# Fitting a minibinder to a STAS/SEC14 domain-containing protein

A binder for this site had to cover a nonpolar helical face while accommodating the charged side chains and exposed backbone around it. The target was a STAS/SEC14 domain-containing protein from Marinifilaceae, possibly a single domain of it, and the binder had 71 residues. Structures and binding outcomes alike were computer predictions, not measurements.

Target sequence: MIKTKFNHQTGILEAQYIGNITLKDILDYIDATKDNTTYPRNLRILTDASQANMLLGHNDIETIVNANNESLKNYNYIVDALIVDKPVETALSLFFKLLSENNKYKAKVFSTPEGAEYWLTNLDMKSFA

Starting binder: SKKKLAEKLIKTLKSKAKSKKSKKFTKKVVDKFEKGESGDDDDDGDENLGNLSEEELKAFAKYAKGFVESN

Modelled complex:
């Protein structure tokens, strides 16, 4: 299950992946973000997947990347801080990062929520553009 | 060693990458192993594939090979 909360104090979308996560769960989440017209068009996401078990293969990651690219059409840019603490999920996240990054999307992998939060609040958006 | 594992992965990906998509992905992997700290000011090291543990690198290699073989 993927729970979301937009934190109006920070302007950061907070996503939490909980339990066994399927391709469908992720695609539904991306579609909801794509269709959301109230999020900032320069979107910062804090993604906590530290308690998730990712039921994904490499083909599923490619599907997710394609869905992410469709969502990016509705945004100026998205930056995504990914919190993972298990070796397989870390490797999966880095594989996703390599396939997904472009001039409108940056992902960065962290082992702690503190590191992820610091990066999102101190990000120099000029280096992104 | 992790260095030998990385070199083997790169050699394997270059050998198996036949499509434009697979070759583009392989170049990104090579760049992330060869790119030093000076190439990206906001790179904090966990984006550098050379900083992965051996277990993480083995898992990454499995995904990377699967992708290249499928494309």
């Amino acid at each position: 299950m993927i729970k979301t909360k937009f934190n109006h104090q920070t302007g950061i979308l907070e996503a939490q992946y909980i339990g066994n996560i399927t391709l469908k769960d992720i695609l539904d989440y991306i579609d909801a973000t794509k269709d959301n017209t109230t999020y900032p068009r320069n979107l910062r996401i804090l993604t906590d997947a530290s308690q998730a078990n990712m039921l994904l293969g490499h083909n599923d990651i490619e599907t997710i990347v394609n869905a992410n690219n469709e969502s990016l059409k509705n945004y100026n840019y998205i930056v995504d801080a990914l919190i993972v603490d298990k070796p397989v999920e870390t490797a999966l996240s880095l594989f996703f990062k390599l396939l997904s990054e472009n001039n409108k999307y940056k992902a960065k992998v962290f082992s702690t929520p503190e590191g992820a939060e610091y990066w999102l609040t101190n990000l120099d958006m000029k280096s992104f553009a | 060693s992790k260095k030998k594992l990385a070199e083997k992965l790169i050699k394997t990906l270059k050998s198996k990458a036949k499509s434009k998509k697979s070759k583009k992905f392989t170049k990104k992997v090579v760049d992330k192993f060869e790119k030093g700290e000076s190439g990206d000011d906001d790179d904090d090291g966990d984006e550098n594939l050379g900083n992965l543990s051996e277990e993480e690198l083995k898992a990454f290699a499995k995904y990377a090979k699967g992708f290249v073989e499928s494309n």

At the outset, the binder's second and third helices lay against the target helix bearing Phe95, Leu98 and Leu99. Each step was made from, and compared with, the best design so far, called the reference.

Step 1. The takeaway for K32A with F60M was that predicted binding deteriorated sharply. Ala32 removed a positive charge near target Lys97 but hardly reached Leu98. Met60 touched target Ala91 and Phe95, yet left Leu98, as did binder Phe25. Uncovering that leucine may have been costly, though neither replacement could be blamed alone.

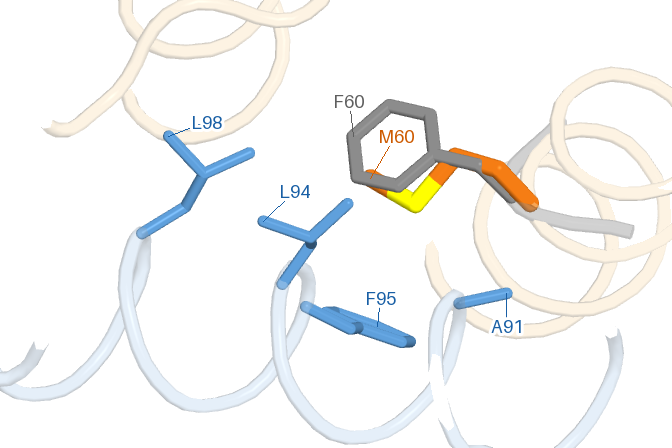
F60M is shown with the old side chain gray, the new one orange, and target Ala91, Leu94, Phe95 and Leu98 blue. Each close-up shows one of several predicted models, with close polar atoms joined by dashes; the text counts only contacts that most of the models share.

Step 2. What D46S did, basically, was leave predicted binding about as it was. Asp46, in the binder's loop, had only grazed target Lys108, and serine found no lasting partner, so there was apparently little to lose.

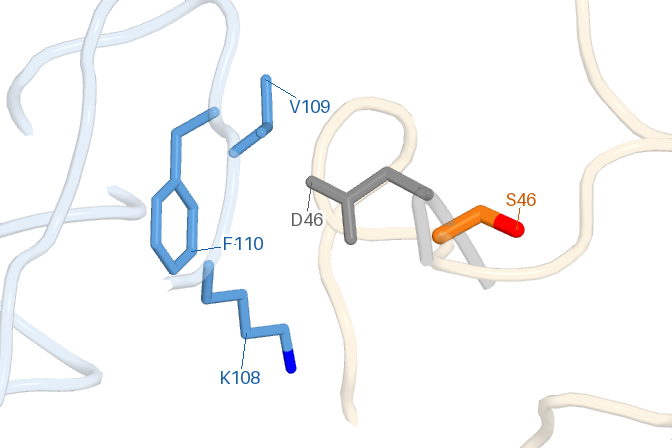
D46S is shown with target Lys108, Val109 and Phe110.

Step 3. In the modelled complex, the Y63T variant bound less favorably than the reference. From the third helix, Tyr63 had rested against target His58, Ala91, Leu92 and Phe95, whereas threonine reached only Phe95. A short, branched side chain probably could not fill the space of an aromatic ring.

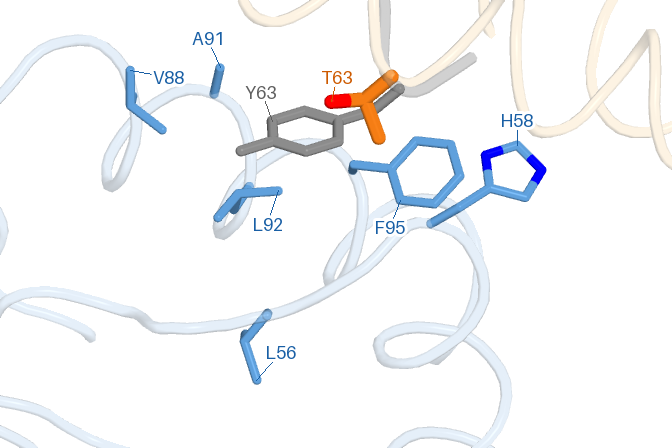
Y63T is shown with target His58, Ala91, Leu92 and Phe95.

Step 4. Bearing E56F, the binder was predicted to bind with much the same strength. This third-helix position kept target Pro87 and Thr90 and added Ala91 and Leu94. However, binder Leu52 left Leu94, and binder Ser70 lost its hydrogen bond to target His58. Losses elsewhere may have offset the ring's wider reach.

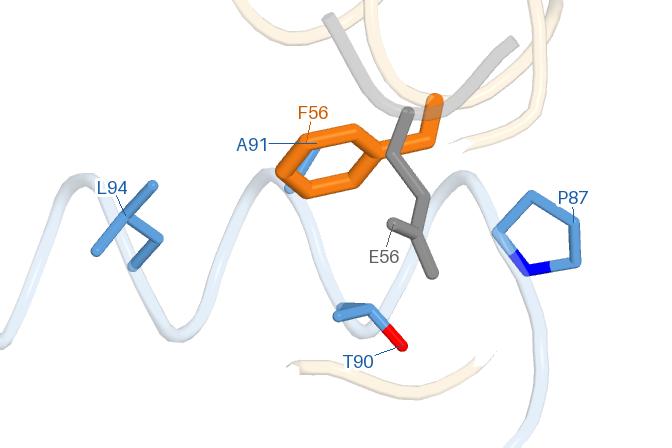
E56F is shown with target Pro87, Thr90, Ala91 and Leu94.

Step 5. The variant with K28W and F67S was compared with the reference, and its computed binding was judged far worse. Lys28, in the second helix, had hydrogen-bonded to the backbone of target Leu98, while Phe67, in the third, had covered target Glu62, Phe95 and Leu99. The variant could not be placed reliably on the target, so its contacts and each replacement's share of the damage remained unknown.

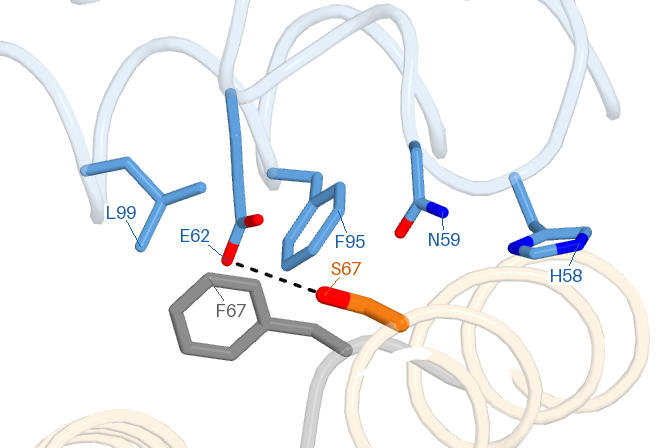
F67S is shown with target Glu62, Phe95 and Leu99.

Step 6. For D42S with D43S, the takeaway was that predicted binding held roughly steady. Neither loop aspartate had engaged the target consistently. Ser43 brushed target Lys108 and binder Leu49 settled against target Leu94, without evident benefit.

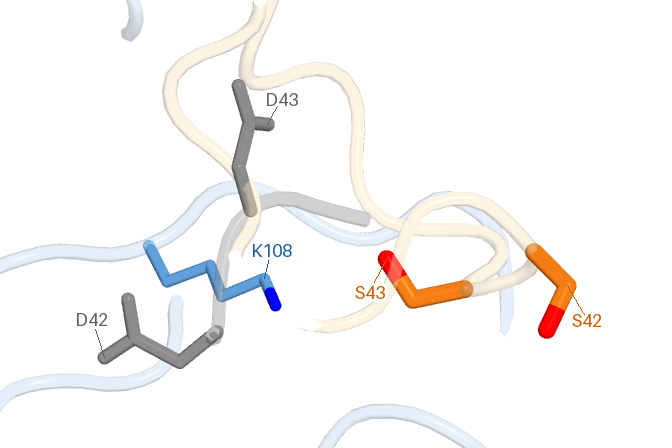
D42S and D43S are shown with target Lys108, the old binder overlaid on the new pose.

Step 7. What E47V did was boost predicted binding. Glu47 had merely skimmed target Lys97 and Lys108. Valine nestled against target Leu94, Val109, Phe110 and Ser111, and its backbone hydrogen-bonded to that of Val109, in a strand. Nearby, binder Gly45 formed hydrogen bonds with target Ser111, and binder Asp43 made a salt bridge with target Lys108. A nonpolar side chain, easier to bury than a carboxylate, probably let the loop settle onto the target. This variant became the reference.

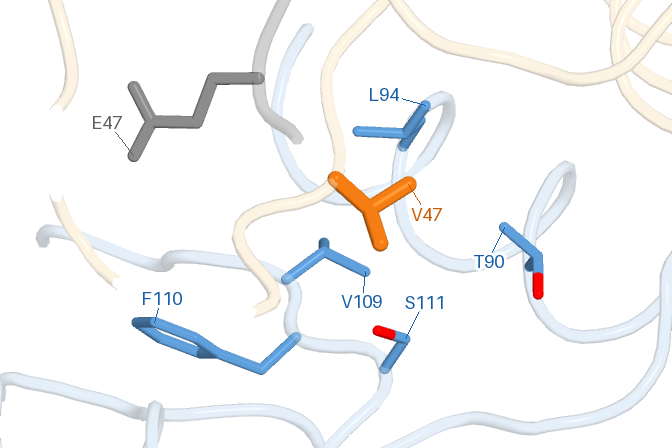
E47V is shown with target Leu94, Val109, Phe110 and Ser111, the old binder overlaid on the new pose.

Step 8. In the modelled complex, G45D bound about as favorably as the reference. Aspartate gave up glycine's backbone hydrogen bonds to target Ser111, and the bridge between binder Asp43 and target Lys108 also vanished. Those polar links apparently added little, perhaps because water competed for the same groups.

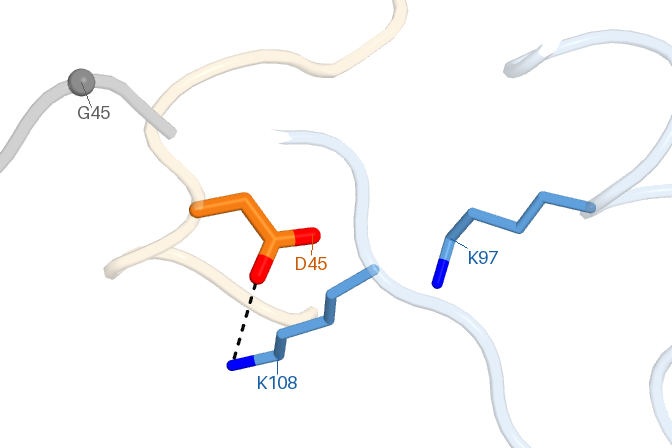
G45D is shown with target Lys97 and Lys108, the old binder overlaid on the new pose.

Step 9. Bearing F25I and F60L, the binder was predicted to bind far less strongly. Phe25, in the second helix, had spanned target Phe95, Leu98 and Leu99, but isoleucine kept only Leu99. Phe60 had spanned target Leu94, Phe95 and Leu98, but leucine kept only Phe95. New contacts with target Asn59 and Glu62 did not compensate. Hydrophobic character alone seemed insufficient for this pair, which probably needed the breadth of one or both rings.

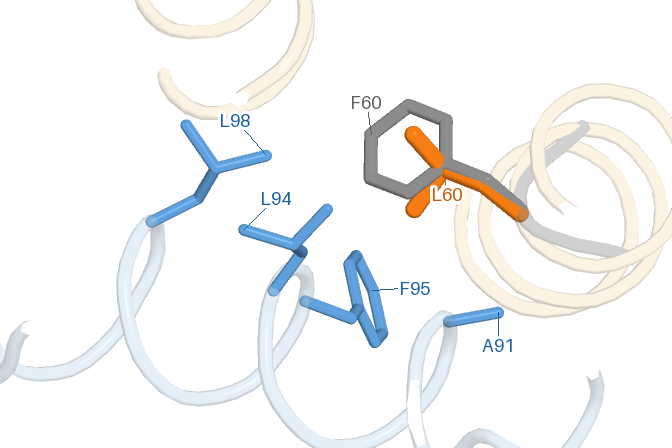
F60L is shown with target Ala91, Leu94, Phe95 and Leu98.

Step 10. The variant with D43I and G45L was weighed against the reference, and its computed binding was judged roughly equivalent. The loop surrendered its salt bridge to target Lys108 and hydrogen bonds to Ser111. In exchange, Leu45 leaned on target Tyr118 and binder Asp46 on target Phe110, apparently an even trade.

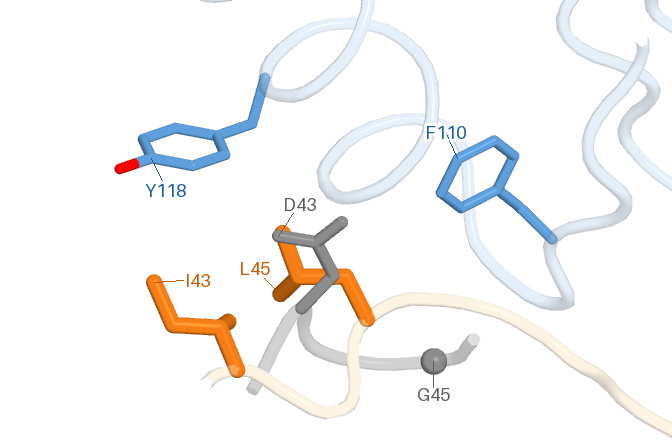
D43I and G45L are shown with target Phe110 and Tyr118, the old binder overlaid on the new pose.

Step 11. The takeaway for S70H was that predicted binding hardly moved. Ser70, at the end of the third helix, lay only loosely against target His58 and Asn59 in this reference. Histidine pressed against Asn59 and hydrogen-bonded to it, but such a peripheral bond may simply have replaced one to water.

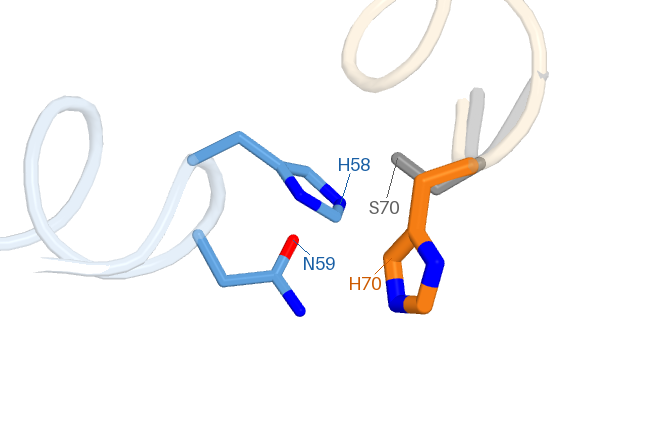
S70H is shown with target His58 and Asn59.

Step 12. Essentially, S70T left predicted binding where it was. Threonine, larger than serine by a methyl group, made firmer contact with target His58, apparently too small an addition to matter.

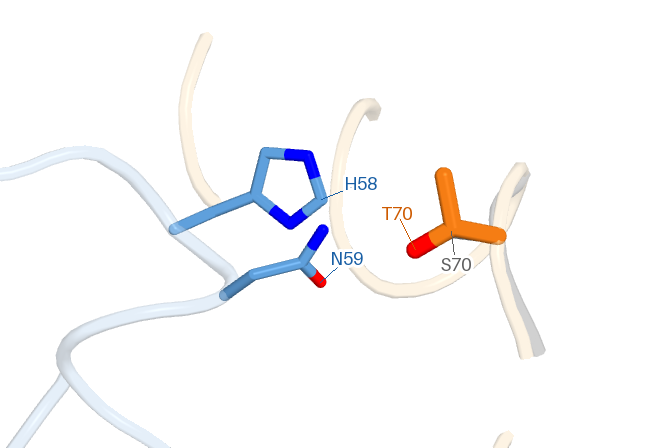
S70T is shown with target His58 and Asn59.

Step 13. In the modelled complex, V47W bound about as well as the reference. Tryptophan kept target Leu94 but turned from the strand toward Lys97 and Leu98, and the loop lost its hydrogen bonds to target Val109 and Ser111. Burying a large ring against the helix may have compensated, which suggested that nonpolar contact mattered more here than one exact arrangement. Valine was retained.

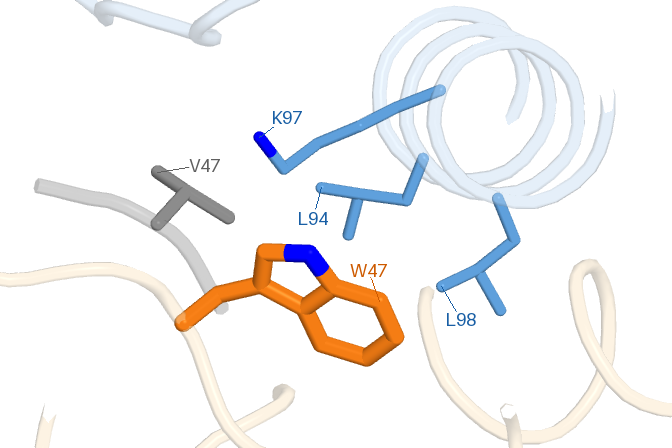
V47W is shown with target Leu94, Lys97 and Leu98, the old binder overlaid on the new pose.

Step 14. Bearing D44P and Y63F, the binder was predicted to bind more strongly. In the reference, Tyr63 had contacted target Val88, Leu92 and Phe95. Phenylalanine kept these and added Gly57, His58 and Ala91, perhaps seating better without a hydroxyl to accommodate. Pro44, like the aspartate before it, only grazed target Phe110 and Gly115, although it could have stiffened the loop. The contacts pointed toward position 63, but neither replacement was tested alone. Both entered the new reference.

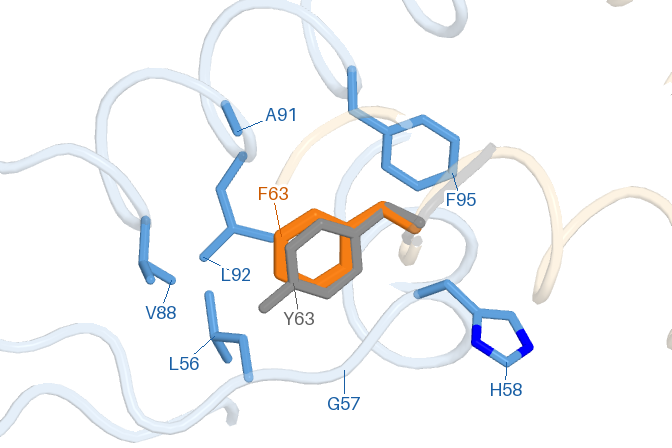
Y63F is shown with target Gly57, His58, Val88, Ala91, Leu92 and Phe95.

Step 15. Set against the reference, the variant with V47Y and F60L was judged far worse in computed binding. Tyr47 preserved valine's contacts and added target Val84 and Thr90. Leu60 lost target Leu94 and Leu98, and binder Lys32 also left Leu98. As in step 9, thinner coverage of the target helix was a plausible cause, though F60L was again not isolated.

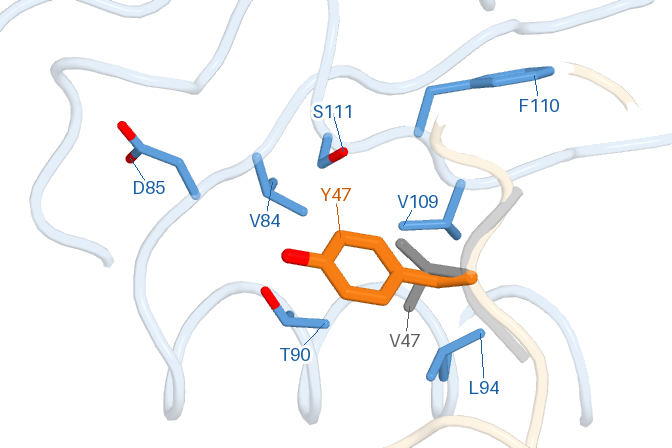
V47Y is shown with target Val84, Thr90, Leu94 and Val109.

Step 16. For E56R, the takeaway was that predicted binding deteriorated. Arginine retained target Pro87 and Thr90 and gained a hydrogen bond to the backbone of Asp85, while binder Val47 slipped off target Leu94. The charge reversal may have been unfavorable, but the contacts did not clearly explain the decline.

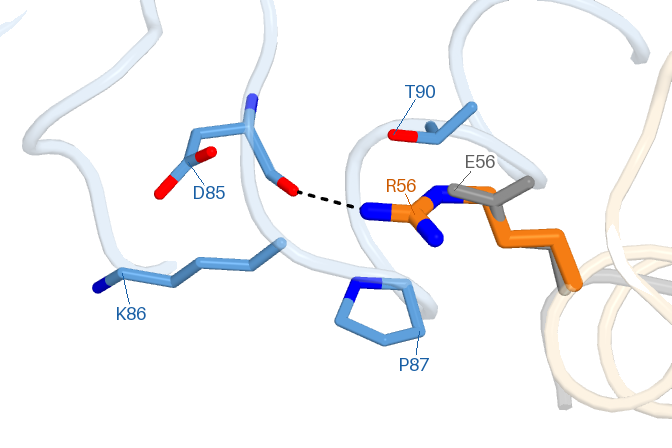
E56R is shown with target Asp85, Lys86, Pro87 and Thr90.

Step 17. What V47Y and G66A did together was reduce predicted binding. Tyr47 again reached target Val84 and Thr90, but this time lost Leu94. In the third helix, Ala66 touched target His58 in place of glycine's backbone hydrogen bond to it. The added methyl may have hindered a close approach, but the tyrosine could equally have been responsible.

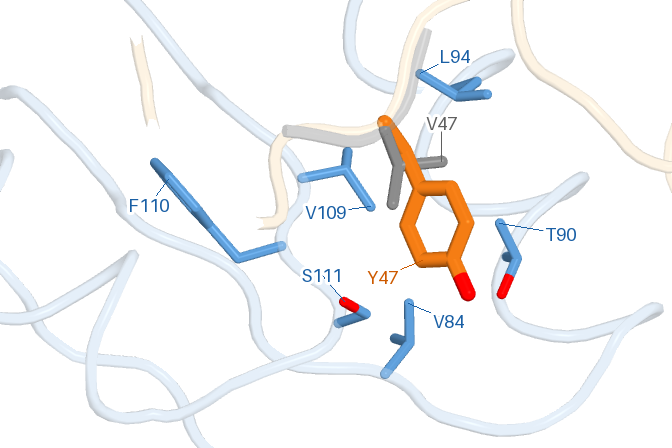
V47Y is shown with target Val84, Thr90, Leu94 and Phe110.

Step 18. In the modelled complex, D46S, now tried in the repositioned loop, bound about as favorably as the reference. Position 46 exchanged target Lys108 for Phe110, and binder Val47 lost target Leu94 without evident cost. That particular contact therefore seemed dispensable.

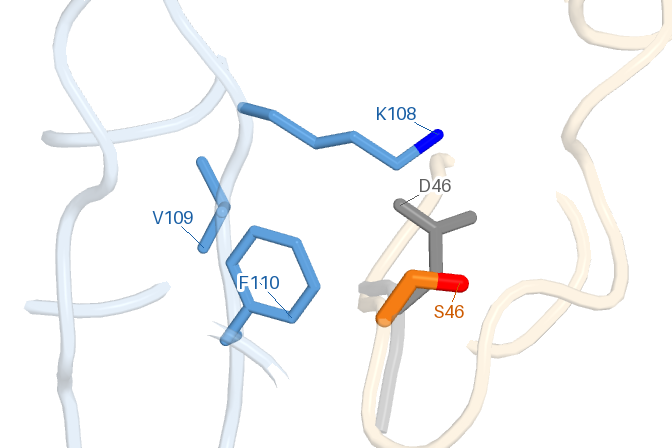
D46S is shown with target Lys108, Val109 and Phe110.

The best design was that of step 14, carrying D44P, E47V and Y63F. It was predicted to bind better than the starting binder, and its interface was modelled with confidence.

Final binder: SKKKLAEKLIKTLKSKAKSKKSKKFTKKVVDKFEKGESGDDDDPGDVNLGNLSEEELKAFAKFAKGFVESN

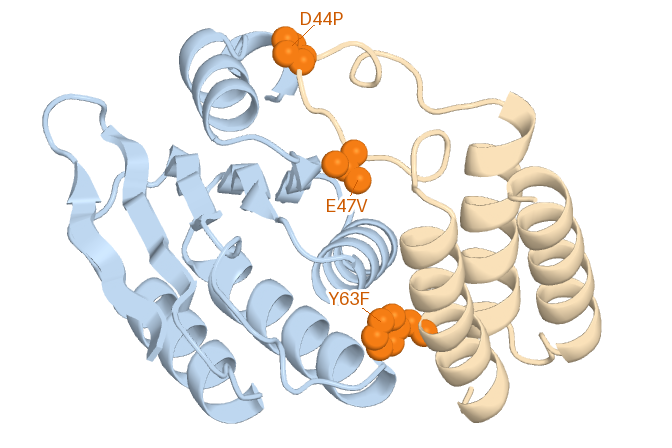
The final complex is shown with the target pale blue, the binder pale orange, and side chains that differ from the start as orange spheres.

The predictions favored broad aromatic coverage of the target's nonpolar helix, supplied by binder Phe25, Phe60, Phe63 and Phe67 around target Phe95. Every variant that replaced Phe25, Phe60 or Phe67 fared far worse, although each carried two replacements. At position 63, threonine was unfavorable, while phenylalanine, accompanied by Pro44, improved on tyrosine.

In the binder's loop, the predictions favored a nonpolar residue over glutamate at position 47, with valine lying along the target strand and tryptophan serving about equally by another route. Binder positions 42, 43, 45, 46 and 70 tolerated the replacements tried, even when hydrogen bonds came or went. Position 56 accepted glutamate or phenylalanine. The changes to avoid, by these predictions, were arginine at 56, Tyr47 combined with Ala66 and, above all, smaller side chains in place of the rings covering the target helix.